A binder for this site on YigI, a medium/long-chain acyl-CoA thioesterase from Aquisalimonas sp. 2447, faces a mixed chemical problem. Nonpolar side chains lie beside exposed backbone and charges of both signs, so covering the greasy surface also means accommodating its polar neighbours.

Target sequence: MALVEEPPFMRNLGTRFVDARPGYCETVLTVTDAHLQQDGYVHAGVQGALADHTSGCAAFTLVAADDIILTAEYKVNLLRPGVGERLRCRATVLRAGRTLMVTEADVLAERDGEERLVARVTATMAVTTAR

Starting minibinder, 91 residues: MEELEKELDELLEKVKEAYEKLENGEIVELESPNIKLKAFLTEYNGKKSLRIFLEIQAEGKETESVIAPAQFLYKFVKKVSRIYGAKVLIQ

This is the structural model for those sequences.
Amino acid sequence: MALVEEPPFMRNLGTRFVDARPGYCETVLTVTDAHLQQDGYVHAGVQGALADHTSGCAAFTLVAADDIILTAEYKVNLLRPGVGERLRCRATVLRAGRTLMVTEADVLAERDGEERLVARVTATMAVTTAR
Amino acid sequence: MEELEKELDELLEKVKEAYEKLENGEIVELESPNIKLKAFLTEYNGKKSLRIFLEIQAEGKETESVIAPAQFLYKFVKKVSRIYGAKVLIQ
Repeated sequence: MALVEEPPFMRNLGTRFVDARPGYCETVLTVTDAHLQQDGYVHAGVQGALADHTSGCAAFTLVAADDIILTAEYKVNLLRPGVGERLRCRATVLRAGRTLMVTEADVLAERDGEERLVARVTATMAVTTAR
Repeated sequence: MEELEKELDELLEKVKEAYEKLENGEIVELESPNIKLKAFLTEYNGKKSLRIFLEIQAEGKETESVIAPAQFLYKFVKKVSRIYGAKVLIQ
């Protein structure tokens, strides 16, 4: 399926695209109570989902119209507690091979006009042809 | 409804007019009253593709955005138009 719009899962999380260009995608997510873990920080799973989504979209900007992007793997390094009203994710394609793409994404928490890096994610995206 | 589709039609005609810039690797940025559009060409495994980032924002309504090949843009705009129209009918 082509990435015509944000997937239902990411829309329910409250994500939105804010920029794209060749090999790059930027998204935001408005933080709500539903995103929080038991201590009031943004759940690591939310950060991982945001980075995975943004990374896949960065890869999507490079592939052909009938290609689809599937995540093969990603690793999340959680660097600081996720505290803020909004998350911003910026993802880039580091290497675009014939069937695999390697991406890197930064997850930033925004609070009172300030940004802090809260997670860094590397991912491998598989490129396949839509059936 | 028809307003958004007409705006998209006009923007896509401008993208066609700018095709030489796209082939030179330039990113084309255009806008209309309710739509912001960014277009660029990519080449992957020998196949060129036009990618469009499109953001629809009308006063008093939620921002909707998509990254899509050109062929899916009308489907997206029609979907957004129905959402906007449904909200009006409820009120």

The starting binder lays three strands across the site. Its Phe40, Phe53 and Ile67 meet the target's Phe17 to Pro22 stretch and the helix bearing Phe60 and Thr61, while binder Tyr44 reaches target Met101 and Val127. Every structure and outcome here is computed, and none comes from an assay. All mutations are in the binder.

Trial 1 puts glutamine in place of both Arg51 and Ile67, which is predicted to leave binding about as it is. On the third strand, Gln51 keeps hydrogen bonds to the backbone of target Phe60 and Val63 but loses the one to Ala64. On the fourth, Gln67 trades target Phe17 and Phe60 for Thr61. The polar pair seems tolerated, but the starting design remains the running best.

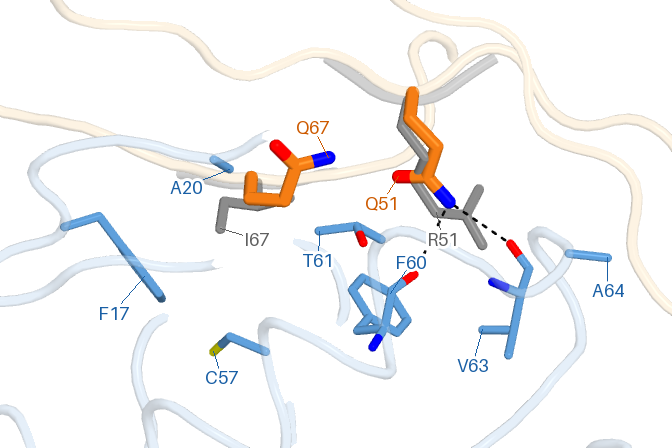
Glutamine in place of Arg51 and Ile67, with old side chains gray, new ones orange and target residues, including Phe17, Phe60 and Thr61, blue. Only one of the repeated predictions is pictured each time, with dashes for its possible hydrogen bonds; the text counts only contacts that most of the models share.

Trial 2, alanine in place of Phe72, roughly ties with the running best on predicted affinity. This position on the second helix switches from target Val4 to Leu3, while binder Ile67 gains a backbone hydrogen bond with target Val4. The ring appears dispensable, though the mutation is not kept.

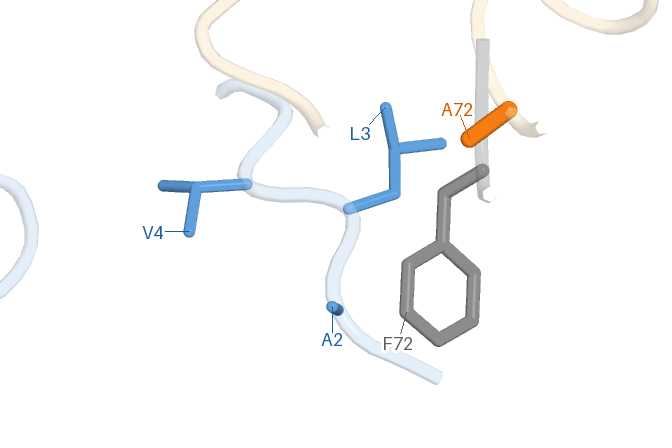
Alanine in place of Phe72, beside target Ala2, Leu3 and Val4.

In trial 3, tryptophan in place of Phe40 and arginine in place of Lys47 leave the binder holding the target more tightly in the prediction. On the second strand, Trp40 keeps the old contacts with target Arg21, Pro22 and Thr61 and adds Ala20. It also hydrogen-bonds to the target's Thr61 backbone, which a phenylalanine ring cannot do. Arg47 moves a salt bridge from target Asp66 to Asp67. Either mutation could supply the gain, and both are carried forward.

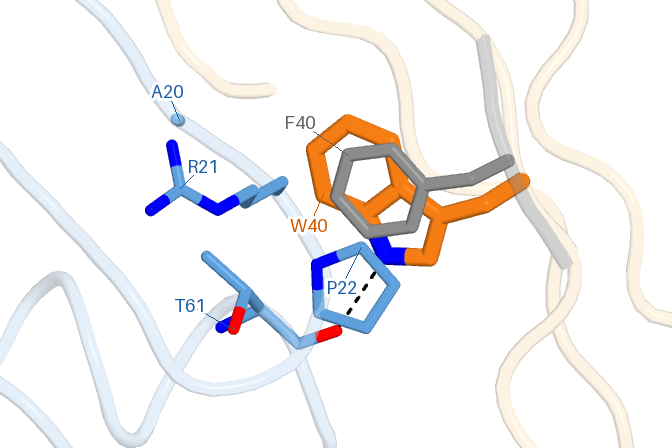
Tryptophan in place of Phe40, with target Ala20, Arg21, Pro22 and Thr61.

Trial 4 brings glutamine in place of Glu43 and lysine in place of Tyr44, and the modelled interface is less stable. Position 43 only grazes target Leu62 either way. Lys44 retains hydrogen bonds to the backbone of target Gly97 and Arg98 but loses Met101, and binder Asn45 loses its own bond to target Arg98. The tyrosine ring may fill this spot better than a flexible charged chain. Both mutations are dropped.

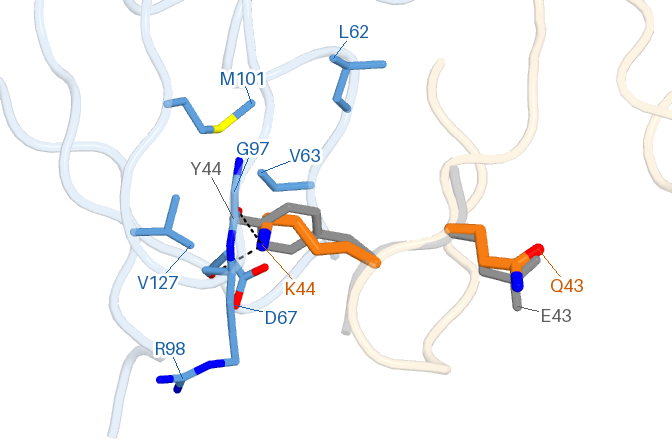
Glutamine in place of Glu43 and lysine in place of Tyr44, near target Leu62, Gly97, Arg98 and Met101.

With glutamate in place of Lys79 in trial 5, predicted recognition of the target is about equal to that of the running best, which stands. The helical lysine pairs with target Glu5 but also sits near the positive Arg11, whereas glutamate makes no lasting contact. Losing an attraction and a repulsion together may cancel out.

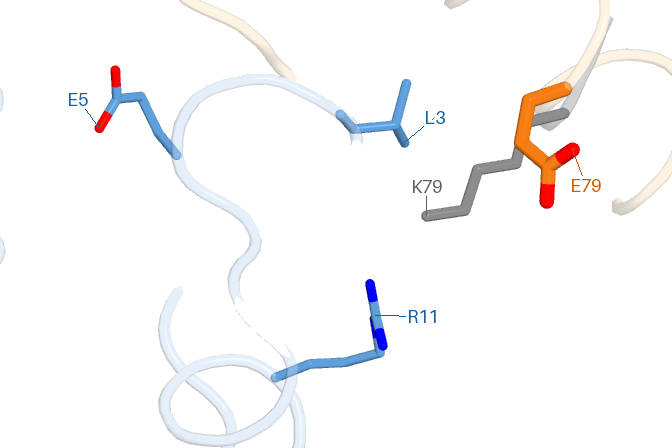
Glutamate in place of Lys79, with target Leu3, Glu5 and Arg11.

If the binder takes isoleucine in place of Phe72 and methionine in place of Lys79, as in trial 6, the complex is expected to form about as readily. Ile72 keeps target Val4 and gives up Met1, while Met79 loses both charge interactions. Neither helix position seems demanding, and neither mutation is kept.

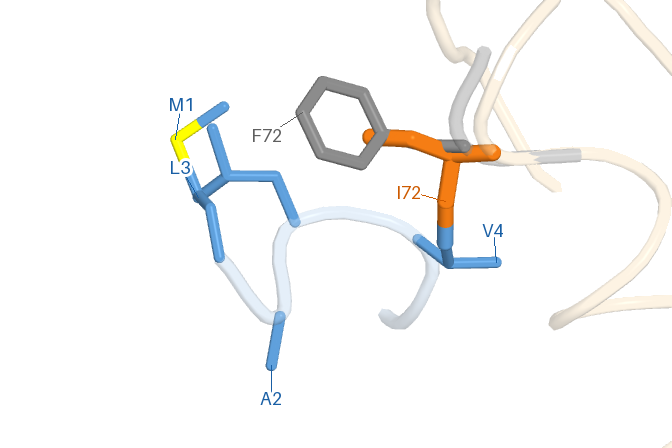
Isoleucine in place of Phe72, beside target Met1 to Val4.

Trial 7 combines valine in place of Ile27, serine in place of Thr42, valine in place of Ile67 and leucine in place of Ile83, and strengthens predicted binding. Val67 keeps target Phe17, Ala20 and Phe60, adds Cys57 and forms a backbone hydrogen bond with Val4. Ser42 stops packing against target Val63 but still bonds to its backbone. Val27 stays on target Pro22, and position 83 remains off the interface. A closer fit of the smaller Val67 is plausible but not isolated. All four enter the running best.

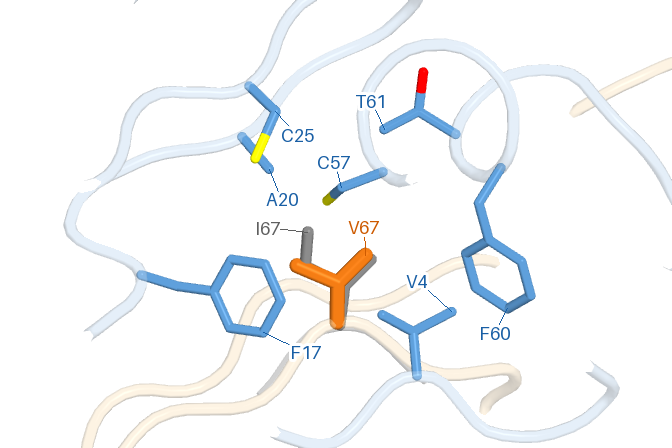
Valine in place of Ile67, among target Val4, Phe17, Ala20, Cys57 and Phe60.

Trial 8, leucine in place of Arg51, wins on predicted affinity and is carried forward. Arginine's hydrogen bonds to the backbone of target Val63 and Ala64 disappear, and leucine rests against target Phe60 and Thr61. Nearby, binder Ser49 regains a hydrogen bond to the target's Ala65 backbone, and binder Arg47 adds a salt bridge with target Asp66. Leucine probably covers this patch without the cost of stripping water from a charge.

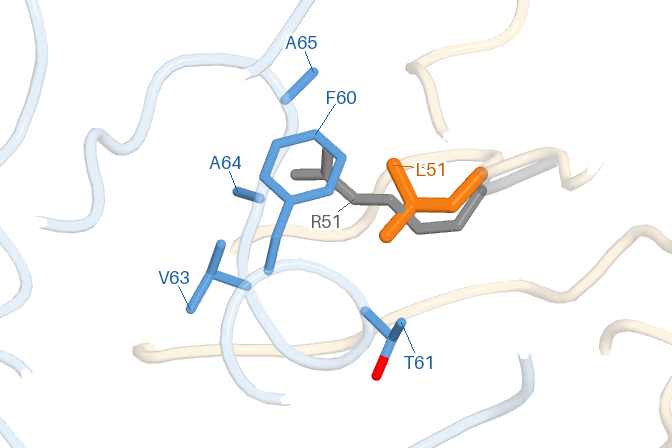
Leucine in place of Arg51, with target Phe60, Thr61, Val63 and Ala64.

In trial 9, aspartate in place of Phe53 and tryptophan in place of Glu64 are predicted to leave the binder holding far less tightly. Phe53 lies along target Phe17 to Ala20. Aspartate keeps Phe17 and bonds to the Ala20 backbone, but loses the remaining packing and brings a negative charge near target Asp19. Trp64 gains contact with target Arg11. Lost cover and repulsion are likely causes, though position 64 may contribute, and the pair is discarded.

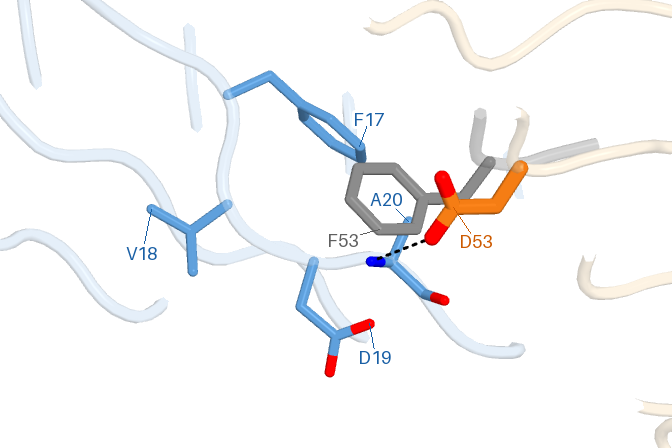
Aspartate in place of Phe53, beside target Phe17, Val18, Asp19 and Ala20.

Trial 10 has lysine in place of Tyr44, histidine in place of Asn45, serine in place of Leu51 and aspartate in place of Pro69, and the computed interface is far less stable. Lys44 loses target Met101 and Val127, while His45 preserves the bond to the target's Arg98 backbone. Ser51 and Asp69 both let go of target Phe60. Stripping nonpolar contact from separate patches probably adds up, and none of these is kept.

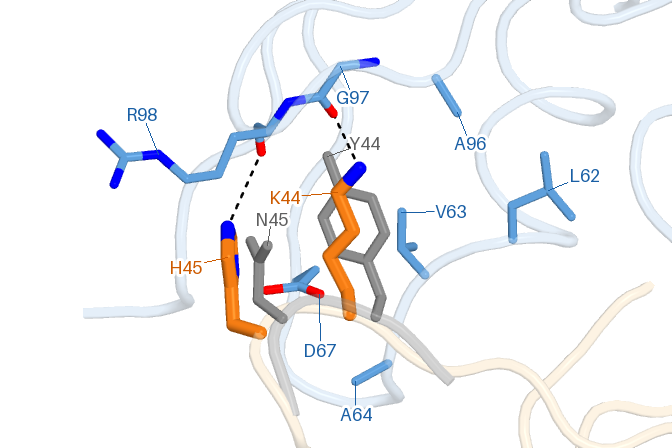
Lysine in place of Tyr44 and histidine in place of Asn45, near target Val63, Gly97 and Arg98.

With asparagine in place of Ala68 in trial 11, predicted recognition is far poorer than in the running best. Alanine on the fourth strand touches target Val4, but asparagine finds no steady partner and the binder shifts. Binder Leu51 leaves target Phe60, and binder Ser65 loses its bond to target Phe17. The larger polar side chain apparently does not fit the original arrangement, so alanine stays.

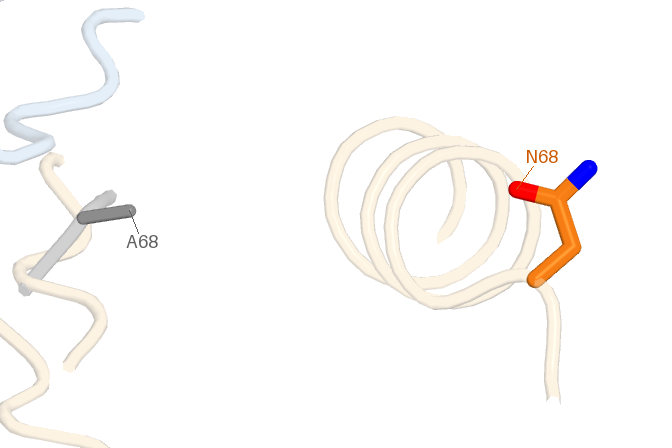
Asparagine in place of Ala68, with the old binder laid onto the new pose and no target residue near enough to draw.

Given threonine in place of Ser65 in trial 12, the complex is expected to form about as readily. Threonine preserves the packing and backbone hydrogen bond with target Phe17 and adds contact with Arg16. The shared hydroxyl may be what counts, and serine is retained.

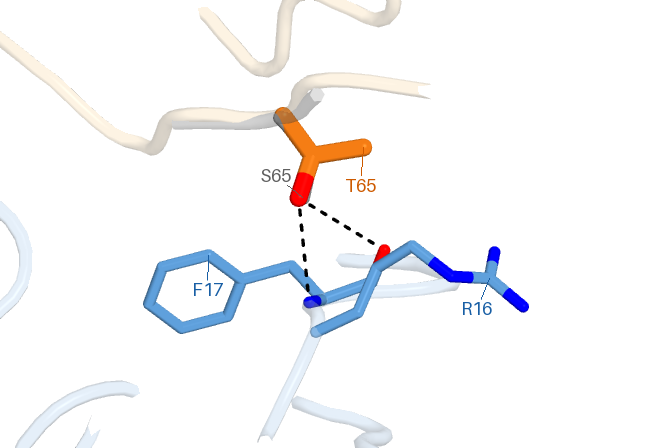
Threonine in place of Ser65, beside target Arg16 and Phe17.

Trial 13 puts aspartate in place of Trp40, tyrosine in place of Leu51, leucine in place of Phe53 and tyrosine in place of Val67, and greatly weakens predicted binding. The original residues cover target Phe17 to Pro22, Cys57, Phe60 and Thr61. The variant cannot be placed reliably, so its contacts are unknown. Added charge, lost rings and crowding are all possible causes, and the set is dropped.

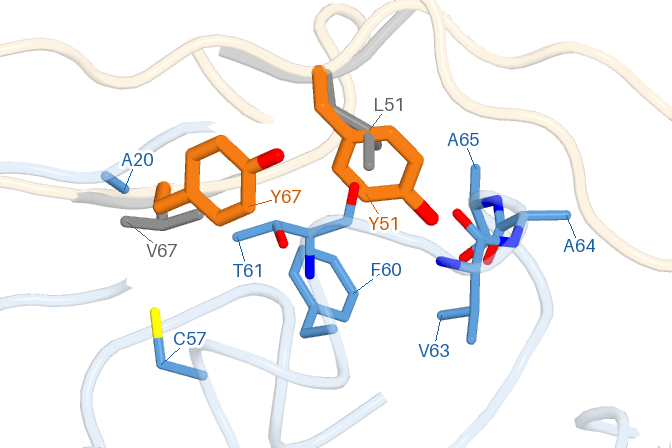
Tyrosine in place of Leu51 and Val67, laid onto the earlier design's pose near target Cys57, Phe60 and Thr61.

Trial 14, glutamate in place of Phe72, comes out about level on predicted affinity and is not adopted. Glutamate touches target Val4 as the ring does. With alanine and isoleucine also tolerated, this contact seems to ask little of the side chain.

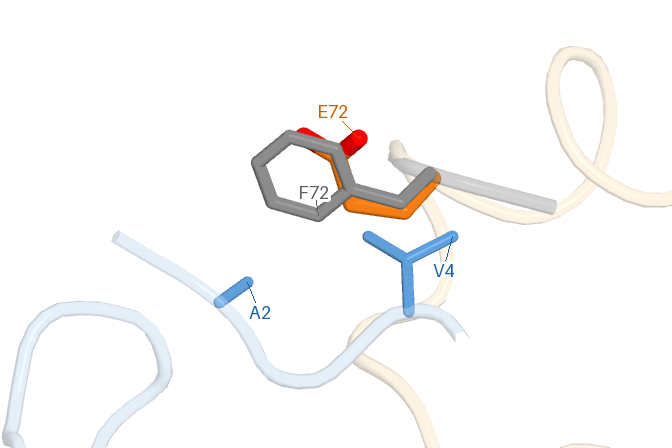
Glutamate in place of Phe72, beside target Ala2 and Val4.

In trial 15, isoleucine in place of Val27, alanine in place of Ser42, leucine in place of Glu55 and glycine in place of Lys75 loosen the predicted hold. Ile27 still meets target Pro22, but Ala42 loses the hydrogen bond to the target's Val63 backbone. The salt bridges from position 55 to target Arg16 and from 75 to target Glu5 also vanish. These polar losses may share the blame, and the running best is unchanged.

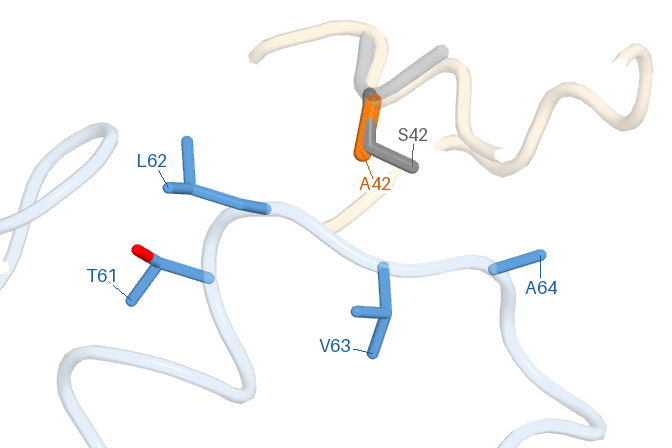
Alanine in place of Ser42, with target Thr61, Leu62, Val63 and Ala64.

After trial 16 puts aspartate in place of Glu64, the modelled interface is less stable, so glutamate stays. Neither residue touches the target steadily, and the contacts do not explain the result. Aspartate's low preference for strands is one possibility.

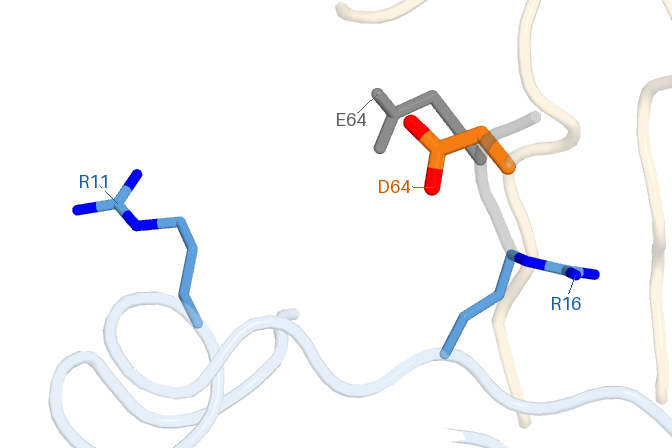
Aspartate in place of Glu64, with target Arg11 and Arg16.

With tyrosine in place of Ser42 and alanine in place of Glu64 in trial 17, predicted recognition is far poorer than in the running best. Tyr42 keeps target Leu62 but loses the Val63 backbone bond, and binder Val67 loses target Phe17. The bulky ring may disturb how the sheet sits. Ala64 has no steady contact, yet trial 16 shows that this position can matter regardless. Neither mutation is kept.

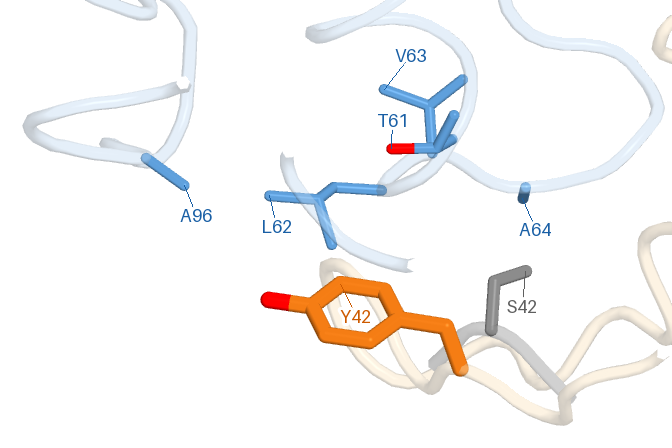
Tyrosine in place of Ser42, near target Leu62, Val63 and Ala96.

The best design overall is that of trial 8, predicted to bind far better than the start. It carries Val27, Trp40, Ser42, Arg47, Leu51, Val67 and Leu83.

Final sequence: MEELEKELDELLEKVKEAYEKLENGEVVELESPNIKLKAWLSEYNGRKSLLIFLEIQAEGKETESVVAPAQFLYKFVKKVSRLYGAKVLIQ

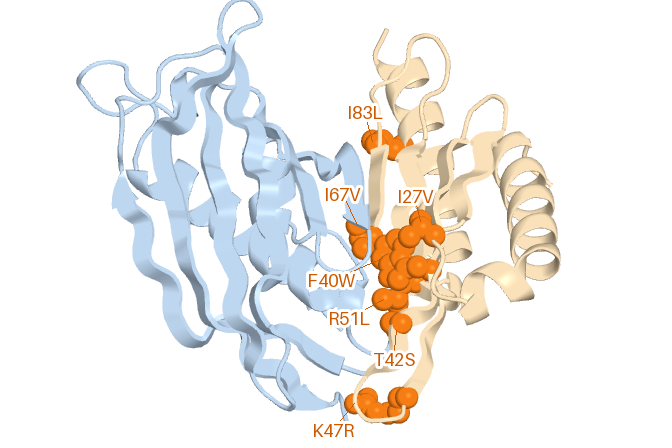
The final complex, with the target pale blue, the binder pale orange and side chains that differ from the start as orange spheres.

The predictions favor a sheet with a nonpolar centre: compact aliphatic residues at binder positions 51 and 67 against target Phe60, flanked by tryptophan at 40 and phenylalanine at 53 along target Phe17 to Pro22. They also favor tyrosine at 44 against target Met101 and Val127, and alanine at 68 beside target Val4. Around these, they favor small hydroxyl residues at 42 and 65 for the target's backbone, arginine at 47 for target Asp66 and Asp67, and glutamate at 55 for target Arg16. Single mutations support the binder's Leu51, Ala68 and Glu64, while most other preferences are inferred from combined changes. Binder positions 72 and 79 look permissive. The changes to avoid are charge in the nonpolar centre, extra bulk at 42 or 68, loss of the ring at 44, and aspartate at 64.